Q: A phenylalanine sits among acidic residues in a loop of Elongin-B, the target of this antibody Fv. What should I know before comparing mutants?

The target sequence is: TDVFLMIRRHKTTIFTDAKESSTVFELKRIVEGILKRPPDEQRLYKDDQLLDDSKTLGECGFTSQTARPQAPATVGLAFRADDVFETLRIESFSSPPELPDVMKPQDSGSGTNEQAVQ

The starting Fv is: VH: QVQLQQSGPRLVRPSQTLSLTCAISGDSVSNDDYAWSWIRQSPSRGLEWLGRTYYDSKWHDDYAVSVKSRITVNPDTSRNQFTLQLNSVTPEDTALYYCARSFASDIPGFGVLGYWGQGTLVTVSS VL: QSALTQPASVSGSPGQSITISCTGTSSEVKKLKSVSWYQQHPDKAPKVLLYEVSYRRSGVSSRFSGSKSGNTASLTISGLQAEDQADYHCSSFTSSGQLVFGGGTKLTVL

Here is the predicted structure of the unmutated complex.
């Protein structure tokens, strides 16, 4: 089952999909491919809750009903620097974000391999 | 690698302004991931956070209540440094002064001071 | 008065465990939110050891651990070593977000 996510840090937003059965660690590998920071320099959050690498996204509460293509769920992201992790900080959108084409309400199917960065 | 190098006078007379500079190499003072703080240390009061500046769409500053009426922390992007100005000093302002970097945060207390300058002992006396 | 109270000194022998407390004592430091611990050797700047109560800075030995109960945070050093002799400072923030430090604890290793 697919979940659709916005991974957000400061002014950066990554749109991606993943399986409900994927682990938090596997999501960190997606972030690594895009932002070039290894998983051990990442923390991922649902709201204010720090997520455990070994848990699945479904176990963390991301479901296909709440993390939908047209209303993706937010995953907070924080990085480590100076050997400490930053506090989670996400800038509010000034306007609704533009979704990638595969997440828009079209007769095109949503892709399981769509990734986009704003 | 980031380095913070402090400079400034070590003796200041009462009622004058204490001015210290923290020069940054290996990073930019306008890097919006970080905040730039001044801290001091004295035997009677221990460590005291004084204030910080950081850039997030615009320049922000936060100052400790105890010095808020007398303090200014200024960034200088052209020289890649930030300064402390503390007005109207008294002998109670004698302390070892440090600059430091932390991640930027809306709440200063969430900013862990991960990298510190070398310290500058400032004596306030006639 | 300091908003965070630490004992002035603590001592222990090599190999022992010791604990340093940090207690919020003013109305401005209620329920101790986000506690950090800094180690400071003589003539050196403080270095963060722990942040967010119990998370260690990368490279800090697992002999250092942190906890919190109510309005008291604790730093525990197990397997005490001579190089642990230093000053230790806790920090937190006030209800208005001001960063505050405890008065510091001198650890002597006998």
């Amino acid at each position: 089952t697919d979940v659709f996510l916005m991974i957000r840090r400061h002014k950066t937003t990554i749109f991606t999909d993943a399986k409900e059965s994927s682990t938090v660690f596997e999501l960190k590998r997606i972030v690594e491919g895009i932002l070039k920071r290894p998983p051990d320099e990442q923390r991922l959050y649902k709201d204010d809750q720090l997520l455990d690498d070994s848990k699945t996204l479904g176990e963390c509460g991301f479901t296909s009903q709440t993390a939908r293509p047209q209303a993706p769920a937010t995953v907070g992201l924080a990085f480590r620097a100076d050997d400490v992790f930053e506090t989670l900080r996400i800038e509010s959108f000034s306007s609704p974000p533009e979704l990638p084409d595969v997440m828009k309400p079209q007769d095109s199917g949503s892709g399981t391999n769509e990734q986009a960065v704003q | 690698q980031v380095q913070l190098q402090q400079s400034g006078p070590r003796l200041v007379r009462p009622s004058q302004t204490l001015s210290l500079t923290c020069a940054i190499s290996g990073d930019s003072v306008s890097n919006d991931d970080y905040a730039w703080s001044w801290i001091r240390q004295s035997p009677s009061r221990g460590l005291e956070w004084l204030g910080r500046t950081y850039y997030d769409s615009k320049w922000h500053d936060d100052y400790a209540v105890s010095v808020k009426s007398r303090i200014t922390v200024n960034p200088d992007t052209s020289r890649n440094q930030f300064t402390l100005q503390l007005n109207s000093v008294t002998p109670e302002d004698t302390a070892l002064y440090y600059c430091a970097r932390s991640f930027a945060s809306d709440i200063p207390g969430f900013g862990v001071l991960g990298y510190w300058g070398q310290g500058t002992l400032v004596t306030v006396s006639s | 008065q300091s908003a965070l109270t630490q004992p002035a000194s603590v001592s222990g022998s090599p190999g022992q465990s010791i604990t340093i407390s940090c207690t919020g004592t003013s109305s401005e430091v209620k329920k101790l939110k986000s506690v950090s611990w800094y180690q400071q050797h003589p003539d050196k700047a403080p270095k963060v050891l722990l942040y967010e109560v119990s998370y260690r800075r990368s490279g800090v030995s697992s002999r250092f651990s942190g906890s919190k109960s109510g309005n008291t945070a604790s730093l525990t050093i197990s397997g005490l070593q001579a190089e642990d002799q230093a000053d230790y400072h806790c920090s937190s923030f006030t209800s208005s977000g001001q960063l505050v430090f405890g008065g510091g604890t001198k650890l002597t290793v006998l």

A: The structures and every rise or fall in binding are computed, with no measurement to confirm them. Residues marked heavy or light belong to the antibody, and numbering runs sequentially along each chain. Each mutant is built on the best design so far, called the reference, and compared with it.

Q: Is binding better after heavy Ser57Asp + heavy Phe110Asn, or not?

A: Better, yes, by prediction, and this mutant becomes the reference. In CDR-H2, heavy Ser57 hydrogen-bonds to target Lys11; aspartate turns that into a salt bridge, though it lies near the like charge of target Glu91. In CDR-H3, heavy Asn110 rests against target Thr87, which the phenylalanine only grazes. The charge pair plausibly helps, but neither mutation is tested alone.

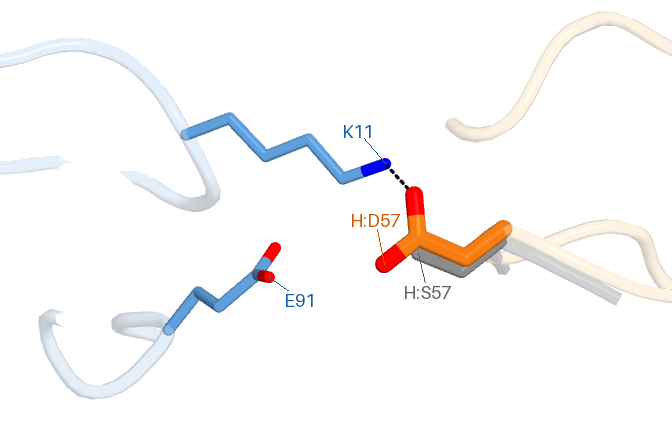
Heavy Ser57Asp with target Lys11 and Glu91, showing the old side chain in gray, the new one in orange and target residues in blue. Only one of the repeated predictions is pictured each time, with dashes for its possible hydrogen bonds; the text goes by what most predictions agree on, which may be fewer bonds.

Q: If light Tyr55Glu is the only difference from the reference, does binding remain the same?

A: No, it is predicted to increase, and the mutation is kept. The CDR-L2 tyrosine lies against target Arg43, whereas glutamate forms a salt bridge with it. Bridges from light Glu52 to that arginine and from heavy Asp56 to target Arg89 disappear, so the gain suggests that light 55 is a particularly good place for an acid.

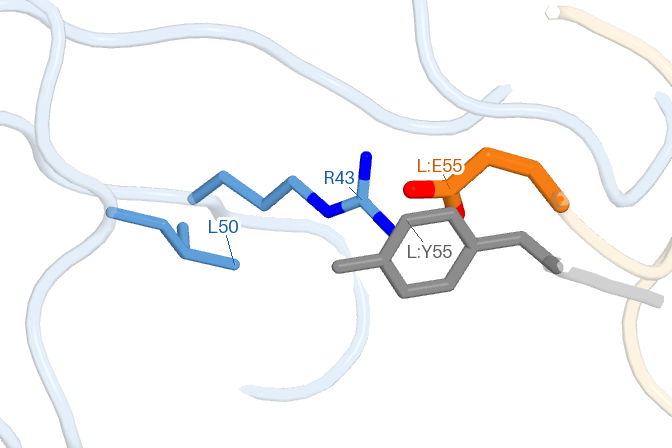
Light Tyr55Glu with target Arg43 and Leu50.

Q: Is the Fv a worse binder than the reference after heavy Asn110His + light Ser58Tyr?

A: No, its modelled binding is about the same, so the reference stands. Heavy 110 has no stable target contact in either design. In CDR-L2, light Tyr58 gives up serine's hydrogen bond to target Arg80, but keeps the packing against target Arg80 and Asp83 and the backbone-to-backbone bond with the latter. Light Arg57 also loses touch with target Val84. These losses appear tolerable or offset.

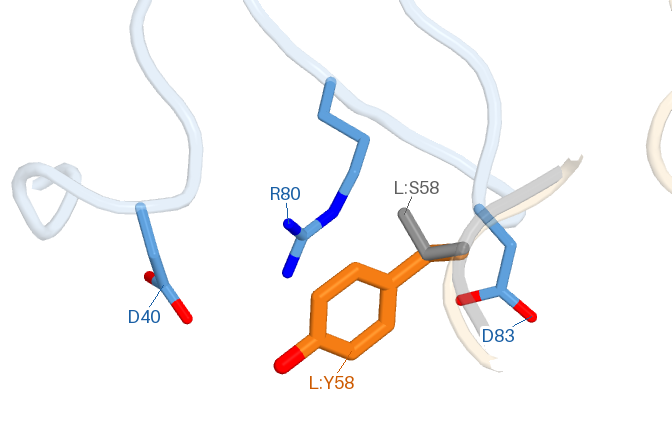
Light Ser58Tyr with target Asp40, Arg80 and Asp83.

Q: Does heavy Asp106Thr + light Ser58Lys make the Fv bind the target better?

A: Yes, predicted binding goes up, and both mutations enter the reference. Light Lys58 also gives up the hydrogen bond to target Arg80 while keeping the packing and backbone pairing. In addition, it reaches target Asp40 for a salt bridge, which may outweigh repulsion from that arginine. Heavy 106, in CDR-H3, makes no lasting contact before or after, though an indirect contribution remains possible.

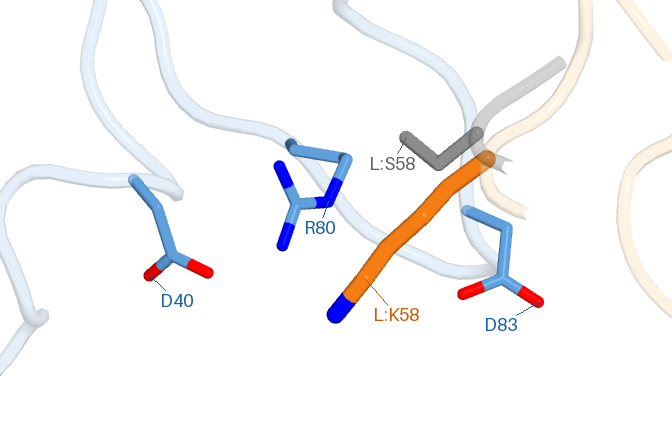
Light Ser58Lys with target Asp40, Arg80 and Asp83.

Q: How is binding affected by heavy Gly114Pro?

A: It isn't, really, in the prediction, so glycine stays. This CDR-H3 glycine only brushes target Asp82, while proline fits against target Asp82 and Val84. Heavy Asn110 also gains hydrogen bonds to target Phe85 and Thr87. The contacts don't explain why no gain follows.

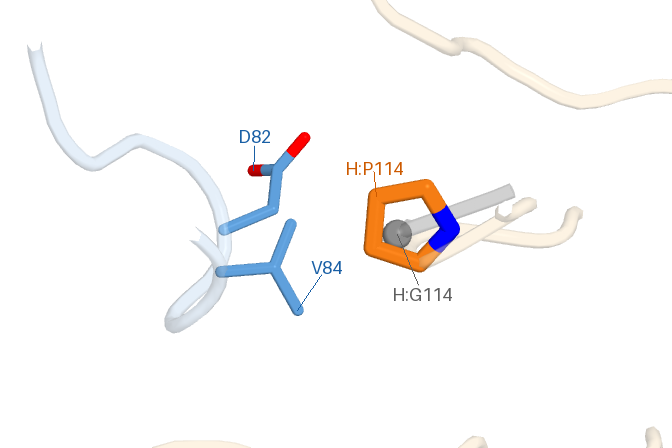
Heavy Gly114Pro with target Asp82 and Val84.

Q: In your opinion, does light Lys58Asp push affinity up or down?

A: Down, and far down, as computed. Aspartate keeps the backbone pairing and forms a salt bridge with target Arg80, but it loses the bridge to target Asp40 and puts negative charge beside target Asp83. The target's acids seem to matter more here than its arginine, and lysine stays.

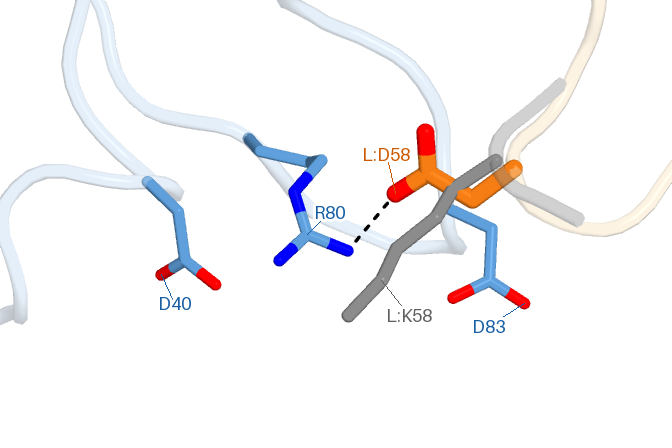
Light Lys58Asp with target Asp40, Arg80 and Asp83.

Q: Is binding better after heavy Asp33Phe, or not?

A: It is not. Predicted binding is worse, and the mutation is dropped. In CDR-H1, heavy Asp33 makes a salt bridge with target Arg9 and a hydrogen bond to target His10. Phenylalanine instead nestles against target Arg9, Arg37, Phe79 and Ala81. That broader packing apparently cannot repay the lost polar bonds.

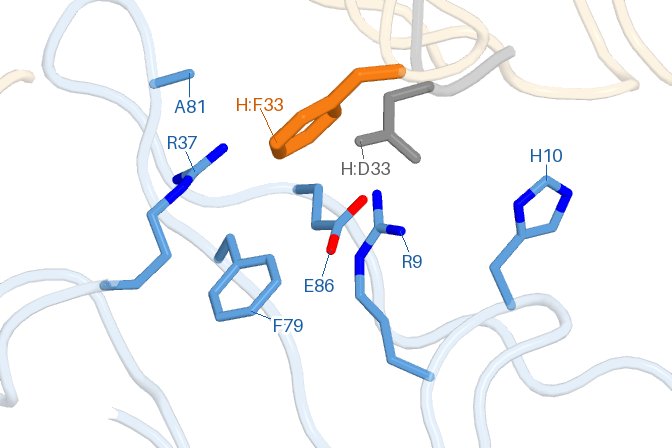
Heavy Asp33Phe with target Arg9, His10, Arg37, Phe79, Ala81 and Glu86.

Q: With light Glu55Trp as the only change to the reference, does binding stay the same?

A: No, it is expected to decrease, so glutamate remains. Tryptophan leans on target Arg43 and Leu50 but cannot keep the salt bridge to the arginine. Both tyrosine and tryptophan trail glutamate here, which suggests that complementary charge is worth more than aromatic surface.

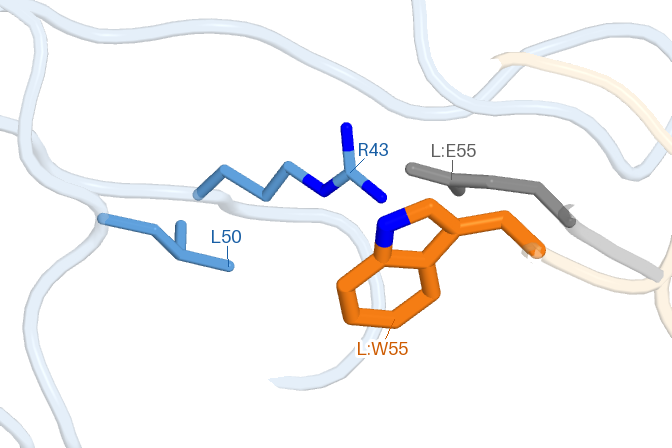
Light Glu55Trp with target Arg43 and Leu50.

Q: Is the heavy Tyr34Val mutant a worse binder than the reference?

A: Yes, it is predicted to bind far worse, and it is set aside. The CDR-H1 tyrosine sits against target Ala81, while the shorter valine has no consistent contact. That seems a small loss for so large a drop, so the ring may also support the surrounding antibody loops.

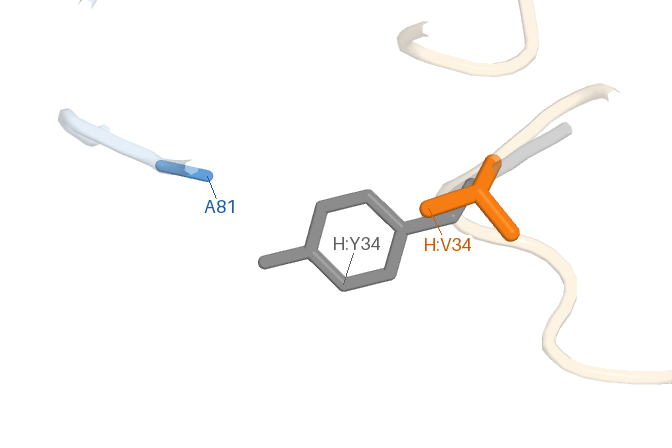
Heavy Tyr34Val with target Ala81.

Q: Does heavy Val112Met + light Tyr51Val improve binding?

A: No, modelled binding is far worse, and neither is kept. Light Tyr51, a framework residue, covers target Val84 and Phe85 and hydrogen-bonds to the latter's backbone; valine retains only the Val84 contact. In CDR-H3, heavy Met112 presses against target Asp82 and Val84, where valine only skims Val84. Heavy Tyr34 also shifts from target Ala81 to Asp82, and light Arg57 loses its salt bridge with target Asp83. Removing the tyrosine is a likely cause, but the effects cannot be separated.

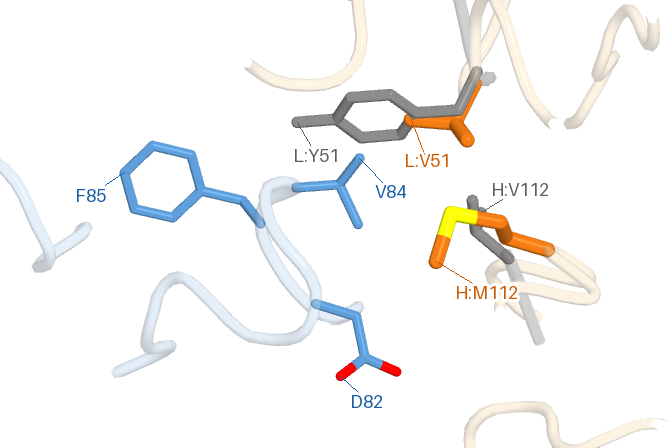
Light Tyr51Val + heavy Val112Met with target Asp82, Val84 and Phe85.

Q: How does heavy Arg101Tyr affect binding?

A: Negatively, by a large predicted margin, so arginine stays. Its salt bridge from CDR-H3 to target Asp82 becomes a hydrogen bond, and heavy Phe103 loses contact with target Val84, although heavy Gln1 now touches target Asp82. A neutral hydroxyl seems a poor substitute for positive charge opposite this acid.

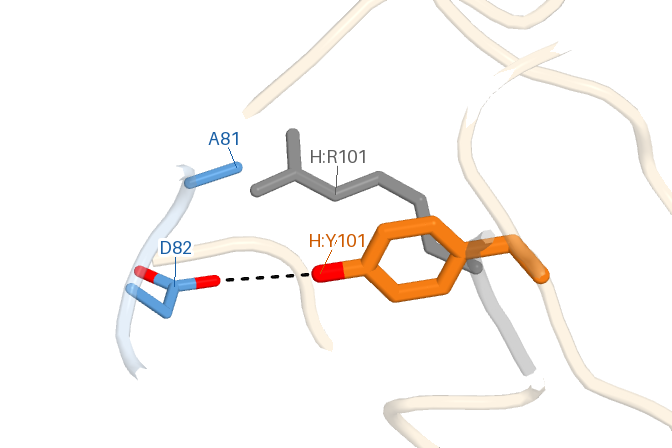
Heavy Arg101Tyr with target Ala81 and Asp82.

Q: Which way do you expect heavy Phe103His to move affinity?

A: Neither direction, it seems from the prediction, and the reference is unchanged. The CDR-H3 phenylalanine lies across target Ala81, Val84, Phe85 and Glu86. Histidine still packs against target Ala81 and Glu86 and adds hydrogen bonds to the backbone of target Ala81 and Val84, while heavy Tyr115 parts from target Asp82. The new bonds may balance the lost packing.

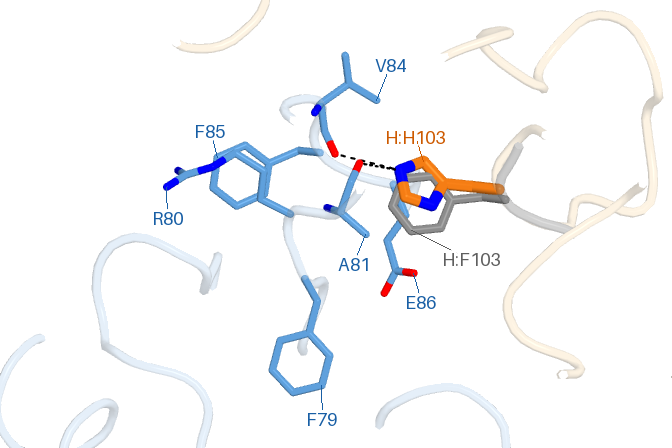
Heavy Phe103His with target Phe79, Arg80, Ala81, Val84, Phe85 and Glu86.

Q: Is binding better after heavy Asp33Asn + light Tyr51Asp, or not?

A: No, it is computed to be far worse, and both are dropped. The mutant cannot be placed reliably on the target, so its contacts are unknown. Judging from the reference, it removes the charge paired with target Arg9 and swaps the ring on target Val84 and Phe85 for a short acid. Either could hurt.

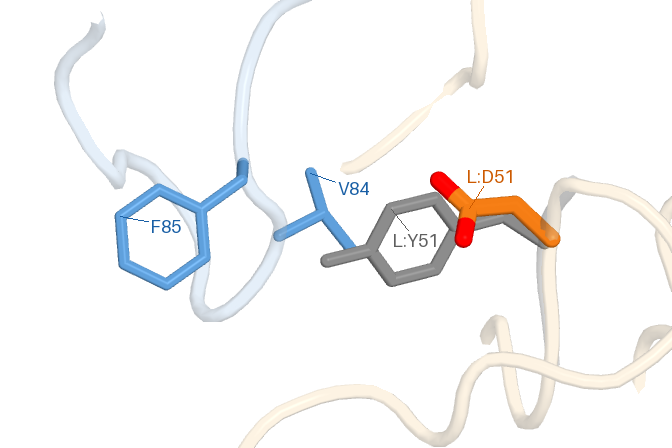
Light Tyr51Asp with target Val84 and Phe85, the mutant overlaid on the reference's pose.

Q: If heavy Asp33Ser + heavy Arg101Tyr is all that differs from the reference, does binding remain the same?

A: No, predicted binding falls steeply, and the reference holds. The salt bridges to target Arg9 and Asp82 give way to hydrogen bonds, and light Lys58 no longer rests on target Arg80. Heavy Arg101Tyr already causes a large drop alone, so serine's share is unclear.

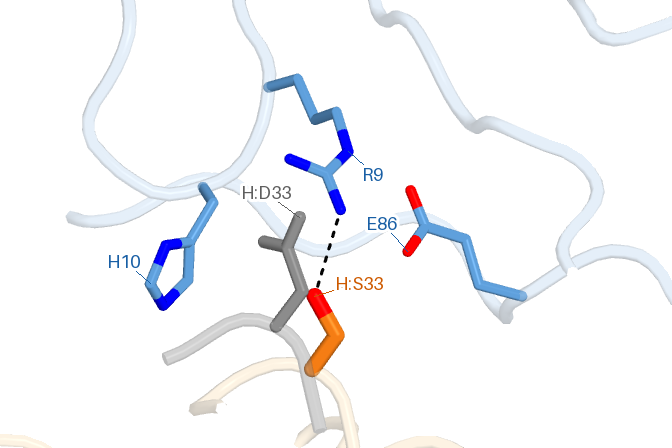
Heavy Asp33Ser with target Arg9, His10 and Glu86.

Q: Does heavy Arg101Leu leave the Fv a worse binder than the reference?

A: Yes, far worse by prediction, so it is not kept. The modelled complex is too uncertain to read contacts from, but leucine cannot form arginine's salt bridge with target Asp82. Together with the tyrosine result, this points to a need for positive charge here.

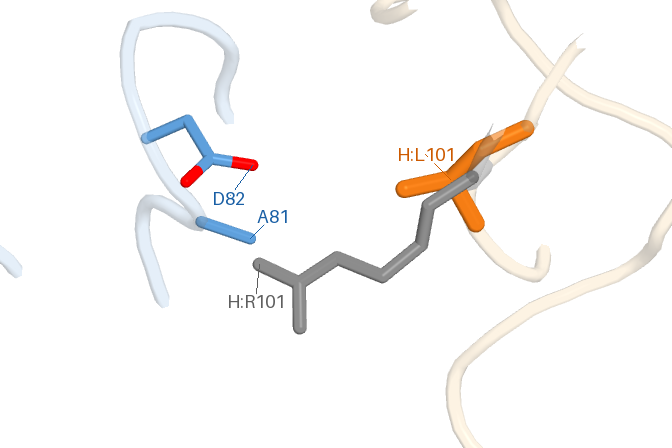
Heavy Arg101Leu with target Ala81 and Asp82.

Q: Which design ranks highest overall?

A: The one carrying heavy Ser57Asp + heavy Asp106Thr + heavy Phe110Asn + light Tyr55Glu + light Ser58Lys. It is predicted to bind far better than the start, and its interface is modelled with confidence.

Its sequence is: VH: QVQLQQSGPRLVRPSQTLSLTCAISGDSVSNDDYAWSWIRQSPSRGLEWLGRTYYDDKWHDDYAVSVKSRITVNPDTSRNQFTLQLNSVTPEDTALYYCARSFASTIPGNGVLGYWGQGTLVTVSS VL: QSALTQPASVSGSPGQSITISCTGTSSEVKKLKSVSWYQQHPDKAPKVLLYEVSERRKGVSSRFSGSKSGNTASLTISGLQAEDQADYHCSSFTSSGQLVFGGGTKLTVL

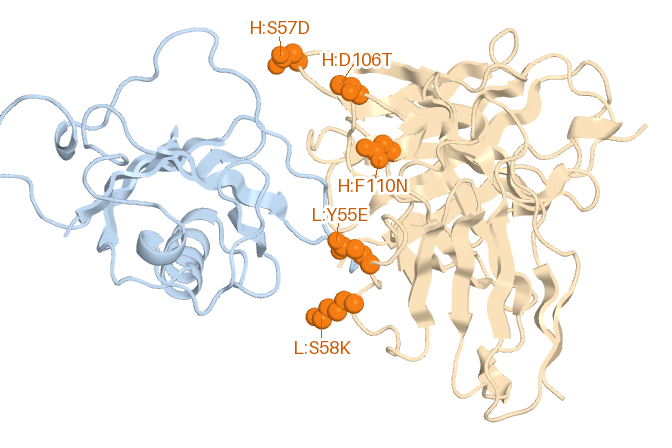
The whole final complex, with the target pale blue, the Fv pale orange and side chains that differ from the start as orange spheres.

Q: What does this target want from a binder?

A: The predictions favor matched charges around a well-covered target loop, from Ala81 to Glu86. That means acids at heavy 33 for target Arg9 and light 55 for target Arg43, arginine at heavy 101 for target Asp82, and lysine at light 58 for target Asp40. Heavy Asp56 and Asp57 pair with target Lys11, and light Arg57 with target Asp83, though none of these is tested alone.

On the loop itself, the predictions favor tyrosine at heavy 34 and probably at light 51, with either phenylalanine or histidine at heavy 103. They argue against shrinking those tyrosines, putting an acid at light 58, or trading the salt bridges at heavy 33, heavy 101 and light 55 for uncharged bulk, even where it touches more of the target.